# Substitutions in a minibinder against a RelE/ParE family toxin

The starting design was a 94-residue minibinder that laid two helices against its target, a type II toxin-antitoxin system RelE/ParE family toxin from Methanomicrobiaceae.

Target sequence: MTYSLLATKRFRKELSLLDDATKKRVKEALAGLIEDPFTSRPNVDIKQLKNMTPKKYRLRVGDYRIFFYIGNNEIKLLKIADRKTAYKR

Starting binder sequence: EEEEEEEEDEDDDEDERHEDRYENLLFLLDFAKFVVSSPSASDSKIESGIQQLRRVLRRYRGATGNTRLINQYYTIIRLLERKLRRRRRRSRQQ

Modelled complex:
């Protein structure tokens, strides 16, 4: 099953603030995510967030967390946060 | 019951949506270029990239008005398709 990516304005802005090496790592992880956004695996570390409606997920990339949801064959990328600030807001 | 004869000041939201759409199209193109250049991309990743770009084109081809961007999408799709065909021919020969 193949999913389309959609990126929010917030996600695109936050991605633009990352250094080039981290951007590459994020893009590599996203390429893996598109293949299967449900199965957590060593290079595609996925966790479902508790008590969220609609269901939301995070993809771990080093010290960063990419938050997303899945709907109608789409993966909507919501934001990127580092480990220290991921849940502050 | 047609109030559309008045000025179109509420088009600010439509213009903002068009700008956001354009930026998202650039993001997706950049992502696809990354996939094209990756030597380790699986056939499944390449196929997913192609399908993603085709869905975007199908939805937005007439709406964007940016011929250069649309042509870039077609170019990347063709490169990904060639990459996939080349890899599959090599598999059959072995």
């Amino acid at each position: 099953m193949t999913y389309s990516l959609l990126a929010t304005k917030r996600f695109r802005k936050e991605l633009s603030l990352l250094d080039d090496a981290t951007k590459k790592r994020v893009k590599e992880a996203l390429a893996g995510l598109i293949e299967d956004p449900f199965t957590s695996r060593p290079n595609v570390d996925i966790k479902q967030l508790k008590n969220m409606t609609p269901k939301k997920y995070r993809l771990r990339v080093g010290d960063y967390r990419i938050f997303f949801y899945i709907g109608n064959n789409e993966i909507k990328l919501l934001k990127i946060a580092d480990r220290k600030t991921a849940y502050k807001r | 019951e047609e109030e559309e004869e008045e000025e179109e000041d509420e088009d600010d939201d439509e213009d903002e949506r068009h700008e956001d759409r354009y930026e998202n199209l650039l993001f997706l193109l950049d992502f696809a270029k990354f996939v094209v250049s990756s030597p380790s991309a699986s056939d499944s990743k390449i196929e997913s990239g192609i399908q993603q770009l085709r869905r975007v084109l199908r939805r937005y081809r007439g709406a964007t008005g940016n011929t250069r961007l649309i042509n870039q999408y077609y170019t990347i799709i063709r490169l990904l398709e060639r990459k996939l065909r080349r890899r599959r021919r090599r598999s059959r020969q072995q």

All structures and binding effects here are model predictions, and experiments might show something different.

On the binder's first helix, F27, L28 and F31 covered a largely hydrophobic target patch that included L5, A7, F11, L30 and I34. Binder F34 lay against target K24, K27 and E28, while binder D20 and D30 formed salt bridges with target R12 and K27, respectively. The second helix reached target E35 and the region from T2 to L5, and its R59 paired with target E74.

Each variant was compared with the parent sequence, meaning the best design up to that point. Substitutions always refer to the binder.

## L28M, K45Q and Q52R

L28 in the first helix and Q52 in the second both touched target L5. K45 rested on target A31 and E35, with a backbone hydrogen bond to E35. In the model, L28M, K45Q and Q52R together appeared to leave the binder better at binding, and this variant became the parent sequence.

The pose shifted. M28 reached target L6 as well as L5, R52 lay against T2, Y3 and I34, and Q45 only grazed E35. The longer side chains at 28 and 52 may have covered more surface, but no single substitution could be credited.

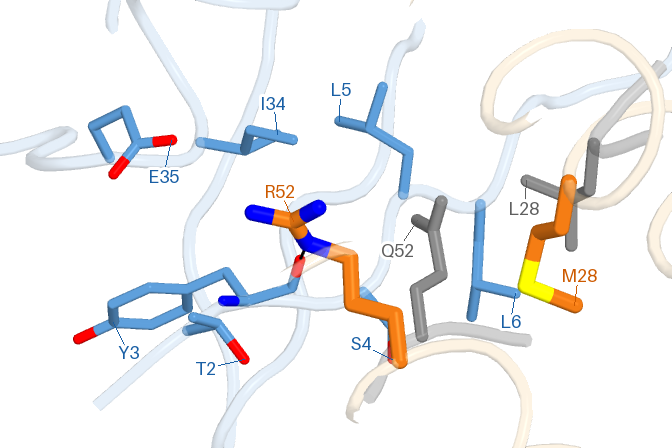
Q52R and L28M near target T2 to L6, I34 and E35, with old side chains gray, new ones orange and target residues blue. Throughout, dashed lines are the polar contacts of just the one model drawn; the text counts only contacts that most of the models share.

## D20F, Q51F and V56E

D20 paired with target R12, while on the second helix Q51 brushed target T2 and V56 had no steady contact. With D20F, Q51F and V56E, the binder was predicted to bind more weakly than the parent sequence, which was kept.

F20 lay on target A7 and T8, F51 met T2, and E56 hardly reached S4. The salt bridge was gone, as were several contacts elsewhere, including binder M28 with target L6. Losing the charge pair was a plausible cause, though the other substitutions may have contributed.

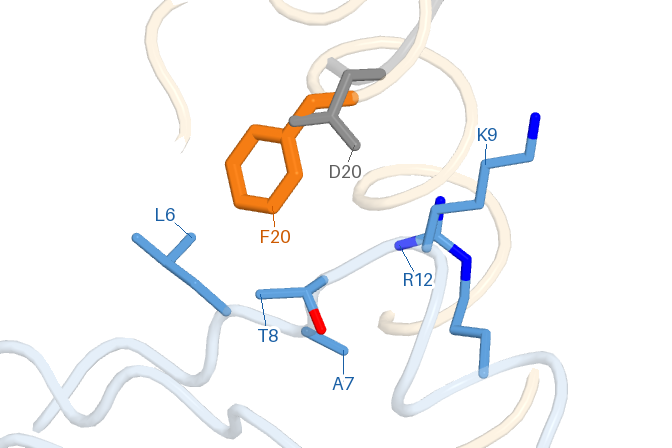
D20F beside target A7, T8, K9 and R12.

## D20R

D20R reversed the charge of the first-helix residue that paired with target R12. Predicted binding deteriorated sharply, and D20 stayed.

The model found no reliable placement for this binder. An arginine facing R12 would replace attraction with repulsion, suggesting that this edge of the site suited an acidic partner.

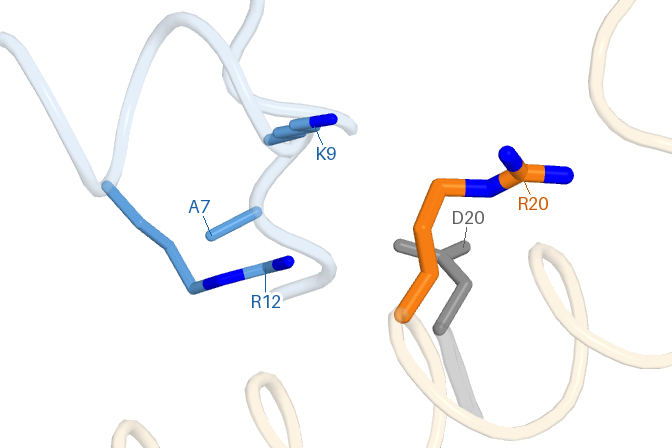
D20R near target A7, K9 and R12.

## S44R

S44, early in the second helix, had no steady target contact in the parent sequence. The S44R variant won on predicted affinity and became the new parent sequence.

R44 lay against target E35. Neighboring binder Q45 also settled onto E35 and hydrogen-bonded to the backbone of target A31, although binder R59 lost its salt bridge with target E74. A long, positive side chain probably complemented the acidic E35, even without a defined salt bridge.

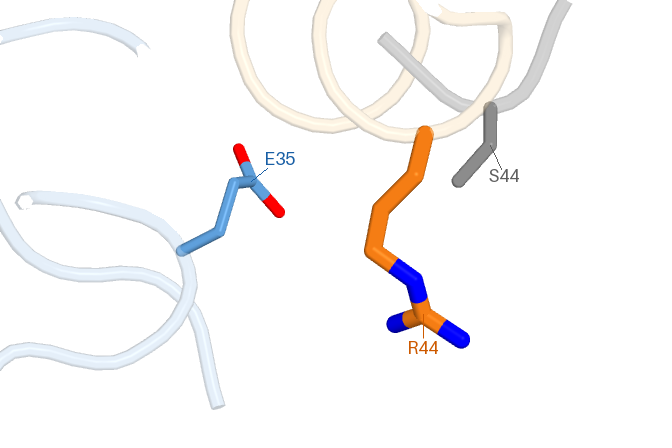
S44R beside target E35.

## S48T

S48T added a methyl group to a second-helix serine that hydrogen-bonded to target E35. The variant was predicted to perform worse than the parent sequence and was set aside.

T48 lost that bond and only skimmed target T2, while binder R52 exchanged packing on target Y3 for a hydrogen bond to its backbone. Threonine retains a hydroxyl, but its branching may have kept that group from facing E35.

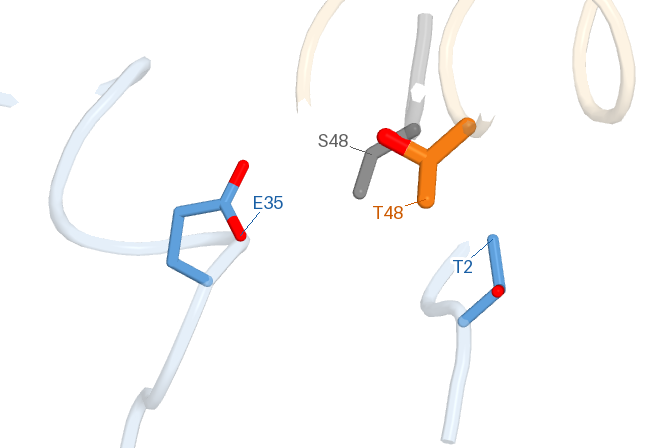
S48T with target T2 and E35.

## E7A, E23D and F34Y

Along the first helix, E7 had no steady contact, E23 touched target R12, and F34 lay across target K24, K27 and E28. In the model, E7A, E23D and F34Y left the binder far worse at binding, so none was kept.

D23 gained a salt bridge with R12, and Y34 a hydrogen bond to E28, while A7 made no lasting contact. However, the pose shifted and Y34 no longer packed against K24. New polar bonds did not guarantee an improvement, and the responsible substitution could not be identified.

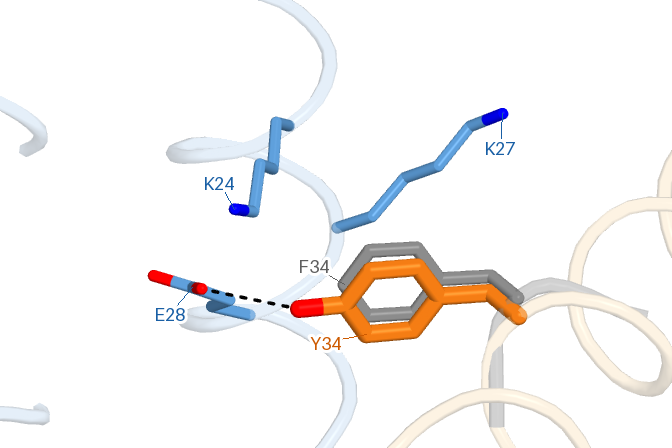
F34Y against target K24, K27 and E28.

## R52V

R52V put a small, branched hydrophobic residue where arginine had reached target T2, Y3 and I34. The variant was expected to bind about as strongly as the parent sequence, which remained in place.

In a shifted pose, V52 touched target S4. Binder R59 regained target E74, but binder M28 left target L6 and binder Q45 lost its bond to target A31. These changes may have offset one another, and a positive charge at 52 seemed dispensable.

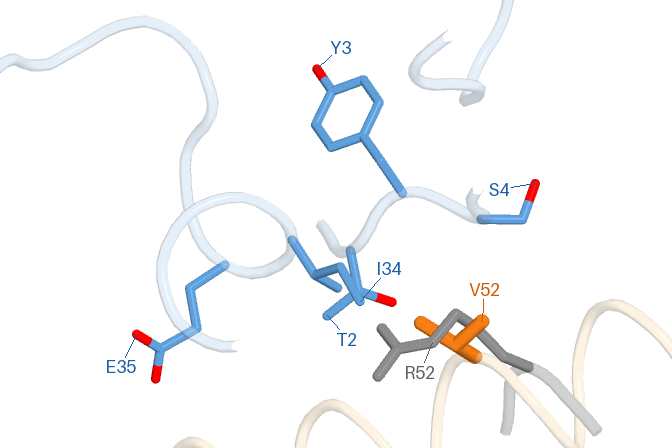
R52V near target T2, Y3, S4, I34 and E35.

## R52F

R52F replaced the same arginine, against target T2, Y3 and I34, with an aromatic ring. Modelled binding deteriorated, and the substitution was dropped.

F52 lay on target S4 and L5, while binder Q45 lost its contacts with both target A31 and E35. The rigid ring may have been hard to accommodate without disturbing the nearby part of the second helix.

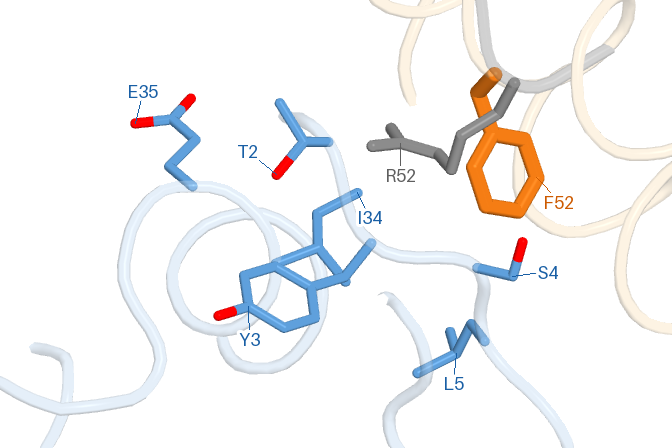
R52F near target T2 to L5, I34 and E35.

## E4S

E4, near the start of the first helix, had no steady contact with the target. The E4S variant roughly tied with the parent sequence on predicted affinity and was not adopted.

The serine made no lasting contact either, consistent with a position outside the interface.

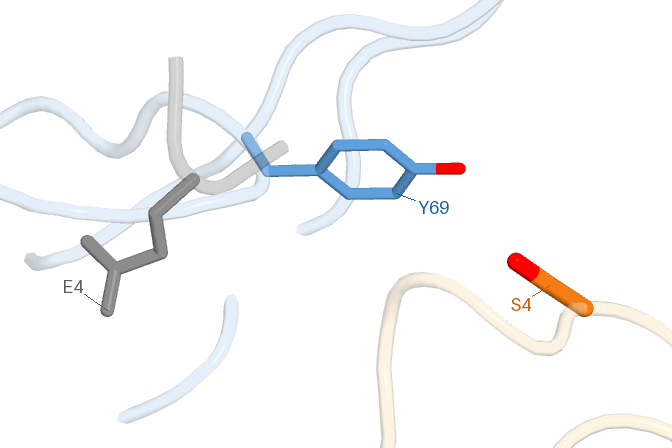
E4S with target Y69, the old binder laid onto the new pose.

## F34R

F34R introduced a positive charge where the first-helix ring rested on target K24, K27 and E28. The variant was predicted to perform far worse than the parent sequence, so F34 stayed.

No dependable pose emerged. Lysine and glutamate have hydrocarbon stems on which a ring can rest. Arginine probably gave up that packing and brought its charge close to the lysines, despite the nearby E28.

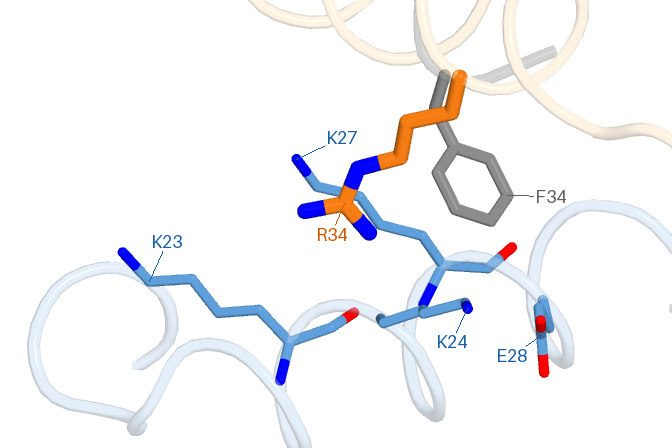
F34R near target K23, K24, K27 and E28, the variant laid onto the earlier design's pose.

## F31E

F31 sat centrally in the interface, against target L5, L30 and A31. In the model, F31E left the binder much worse at binding, and it was discarded.

The complex could not be modelled with confidence. Glutamate would remove the ring's packing and place a charge among nonpolar side chains, where shedding its surrounding water is costly.

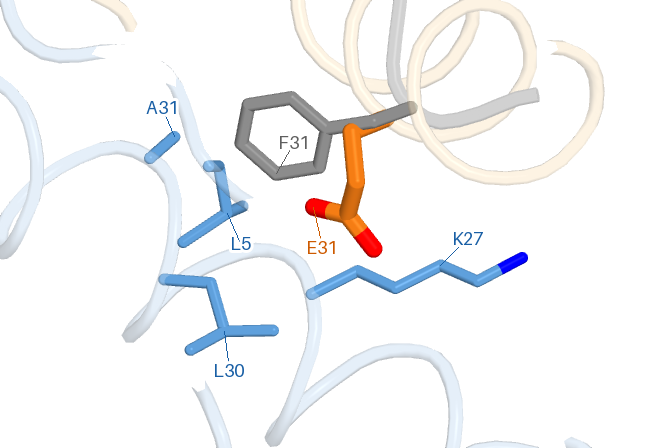
F31E among target L5, K27, L30 and A31.

## E4H

E4H again changed the first-helix glutamate that lacked a steady target contact. This binder was predicted to bind about as strongly as the parent sequence, which was retained.

Like serine, histidine found no stable partner, suggesting that this position mattered little to recognition.

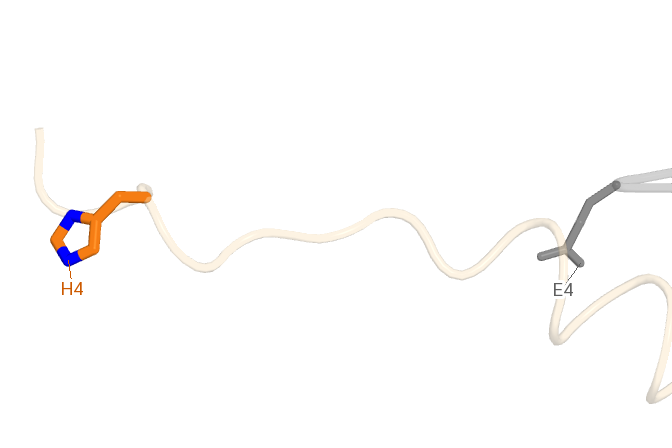
E4H, the old binder laid onto the new pose, with no target residue close enough to be drawn.

## E7T, S40H and R52Q

E7 lacked a steady contact, S40 in the loop between the helices grazed target E28, and R52 touched target T2, Y3 and I34. After E7T, S40H and R52Q, computed binding deteriorated, and the parent sequence stood.

T7 and H40 engaged the target no more than their predecessors had. Q52 touched target S4 and binder Q51 met target T2, but binder Q45 lost its bond to target A31. Position 52 showed the clearest change, though these contacts did not establish the cause.

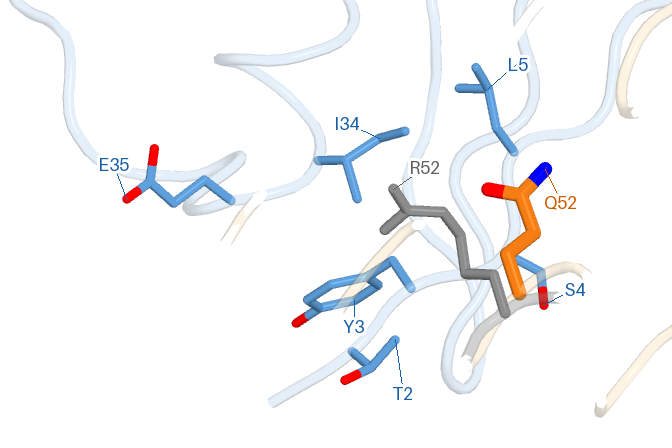
R52Q near target T2 to L5, I34 and E35.

## E7I, M28Y and R52F

E7 had no steady partner, M28 covered target L5 and L6, and R52 lay on target T2, Y3 and I34. The variant with E7I, M28Y and R52F lost heavily on predicted affinity and was not carried forward.

I7 brushed target M52, Y28 kept L5 and L6, and F52 met S4 and L5. The pose shifted, and binder F27 gained target L15. R52F had already been unfavorable alone, and a second ring beside L5 may have added crowding.

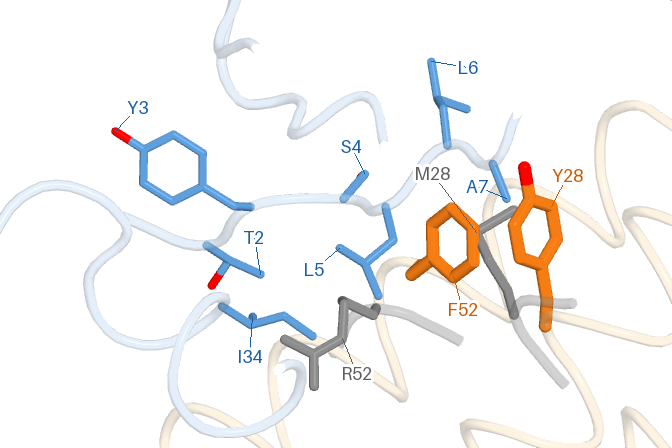
R52F and M28Y around target T2 to A7 and I34.

## M28Y

M28Y alone replaced the methionine lying on target L5 and L6. The variant was expected to perform worse than the parent sequence, so M28 remained.

Y28 touched only L5, and the pose moved. Binder R52 gained hydrogen bonds to the backbone of target Y3 and I34, and binder F27 reached target R12. However, binder R44 left target E35 and binder Q45 lost its bond to target A31. Tyrosine was probably too bulky to sit against this strand as methionine did.

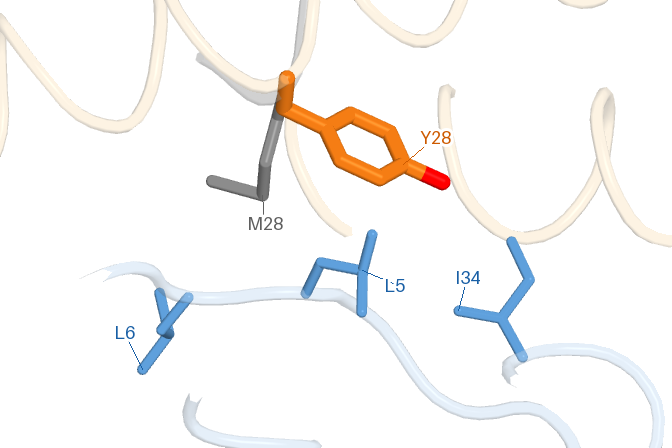
M28Y with target L5, L6 and I34.

## E7R, F31M and R52Y

E7 made no steady contact, F31 rested on target L5, L30 and A31, and R52 reached target T2, Y3 and I34. In the model, E7R, F31M and R52Y left the binder far worse at binding, and all were dropped.

The pose shifted, and R7 found no partner. M31 touched target L5, K27 and L30 but no longer A31, while Y52 touched S4 and hydrogen-bonded to the L5 backbone. Removing the ring at 31 and adding one at 52 could both have hurt, but their effects were not separable.

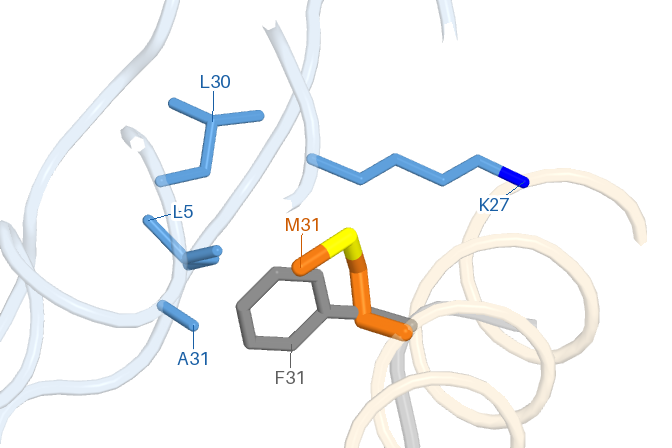
F31M among target L5, K27, L30 and A31.

## R52M

R52M exchanged the arginine on target T2, Y3 and I34 for a flexible, uncharged side chain. This binder was predicted to bind more strongly than the parent sequence and replaced it.

M52 lay on target S4 and L5. Binder Q51 gained target T2 and binder R59 regained target E74, although binder Q45 lost its bond to target A31. Phenylalanine had reached the same residues, so contact alone did not explain the gain. Methionine probably offered more reach than valine, more adaptability than a ring, and a better match to L5 than a polar side chain.

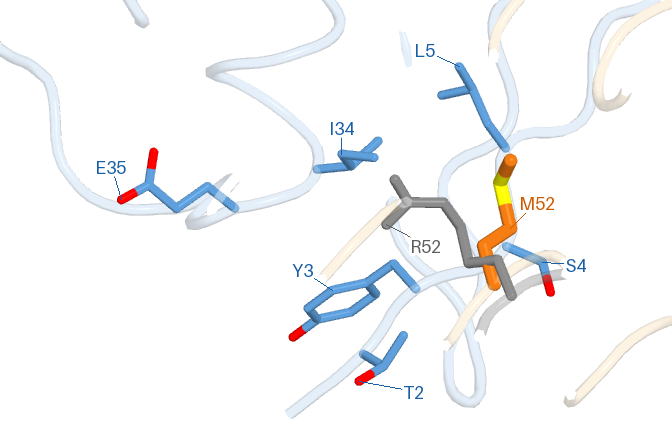
R52M near target T2 to L5, I34 and E35.

## The final design

The best design overall carried L28M, S44R, K45Q and Q52M, the last reached by way of arginine. It was predicted to bind far better than the starting design, with a confidently modelled interface.

Final binder sequence: EEEEEEEEDEDDDEDERHEDRYENLLFMLDFAKFVVSSPSASDRQIESGIQMLRRVLRRYRGATGNTRLINQYYTIIRLLERKLRRRRRRSRQQ

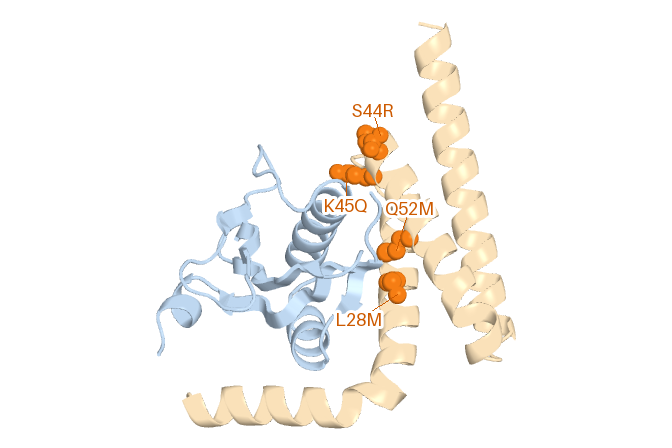
The whole final complex, with the target pale blue, the binder pale orange and side chains that differ from the start as orange spheres.

## What this target wants from a binder

The predictions favor a hydrophobic center, with binder F31 against target L5, L30, A31 and I34, and binder F34 across target K24, K27 and E28. Flexible methionines at binder 28 and 52 suit the target strand around L5. Binder F27 also sits in this center, though it was never varied.

Around the rim, they favor acidic binder D20 opposite target R12, arginine at binder 44 beside target E35, and a small serine at binder 48. The final model also pairs binder D30 with target K27 and binder R59 with target E74, though neither position was tested. Binder position 4 appears tolerant.

The predictions argue against aromatic rings at binder 28 or 52, threonine at 48, a positive charge at 20 or 34, and a negative charge at 31.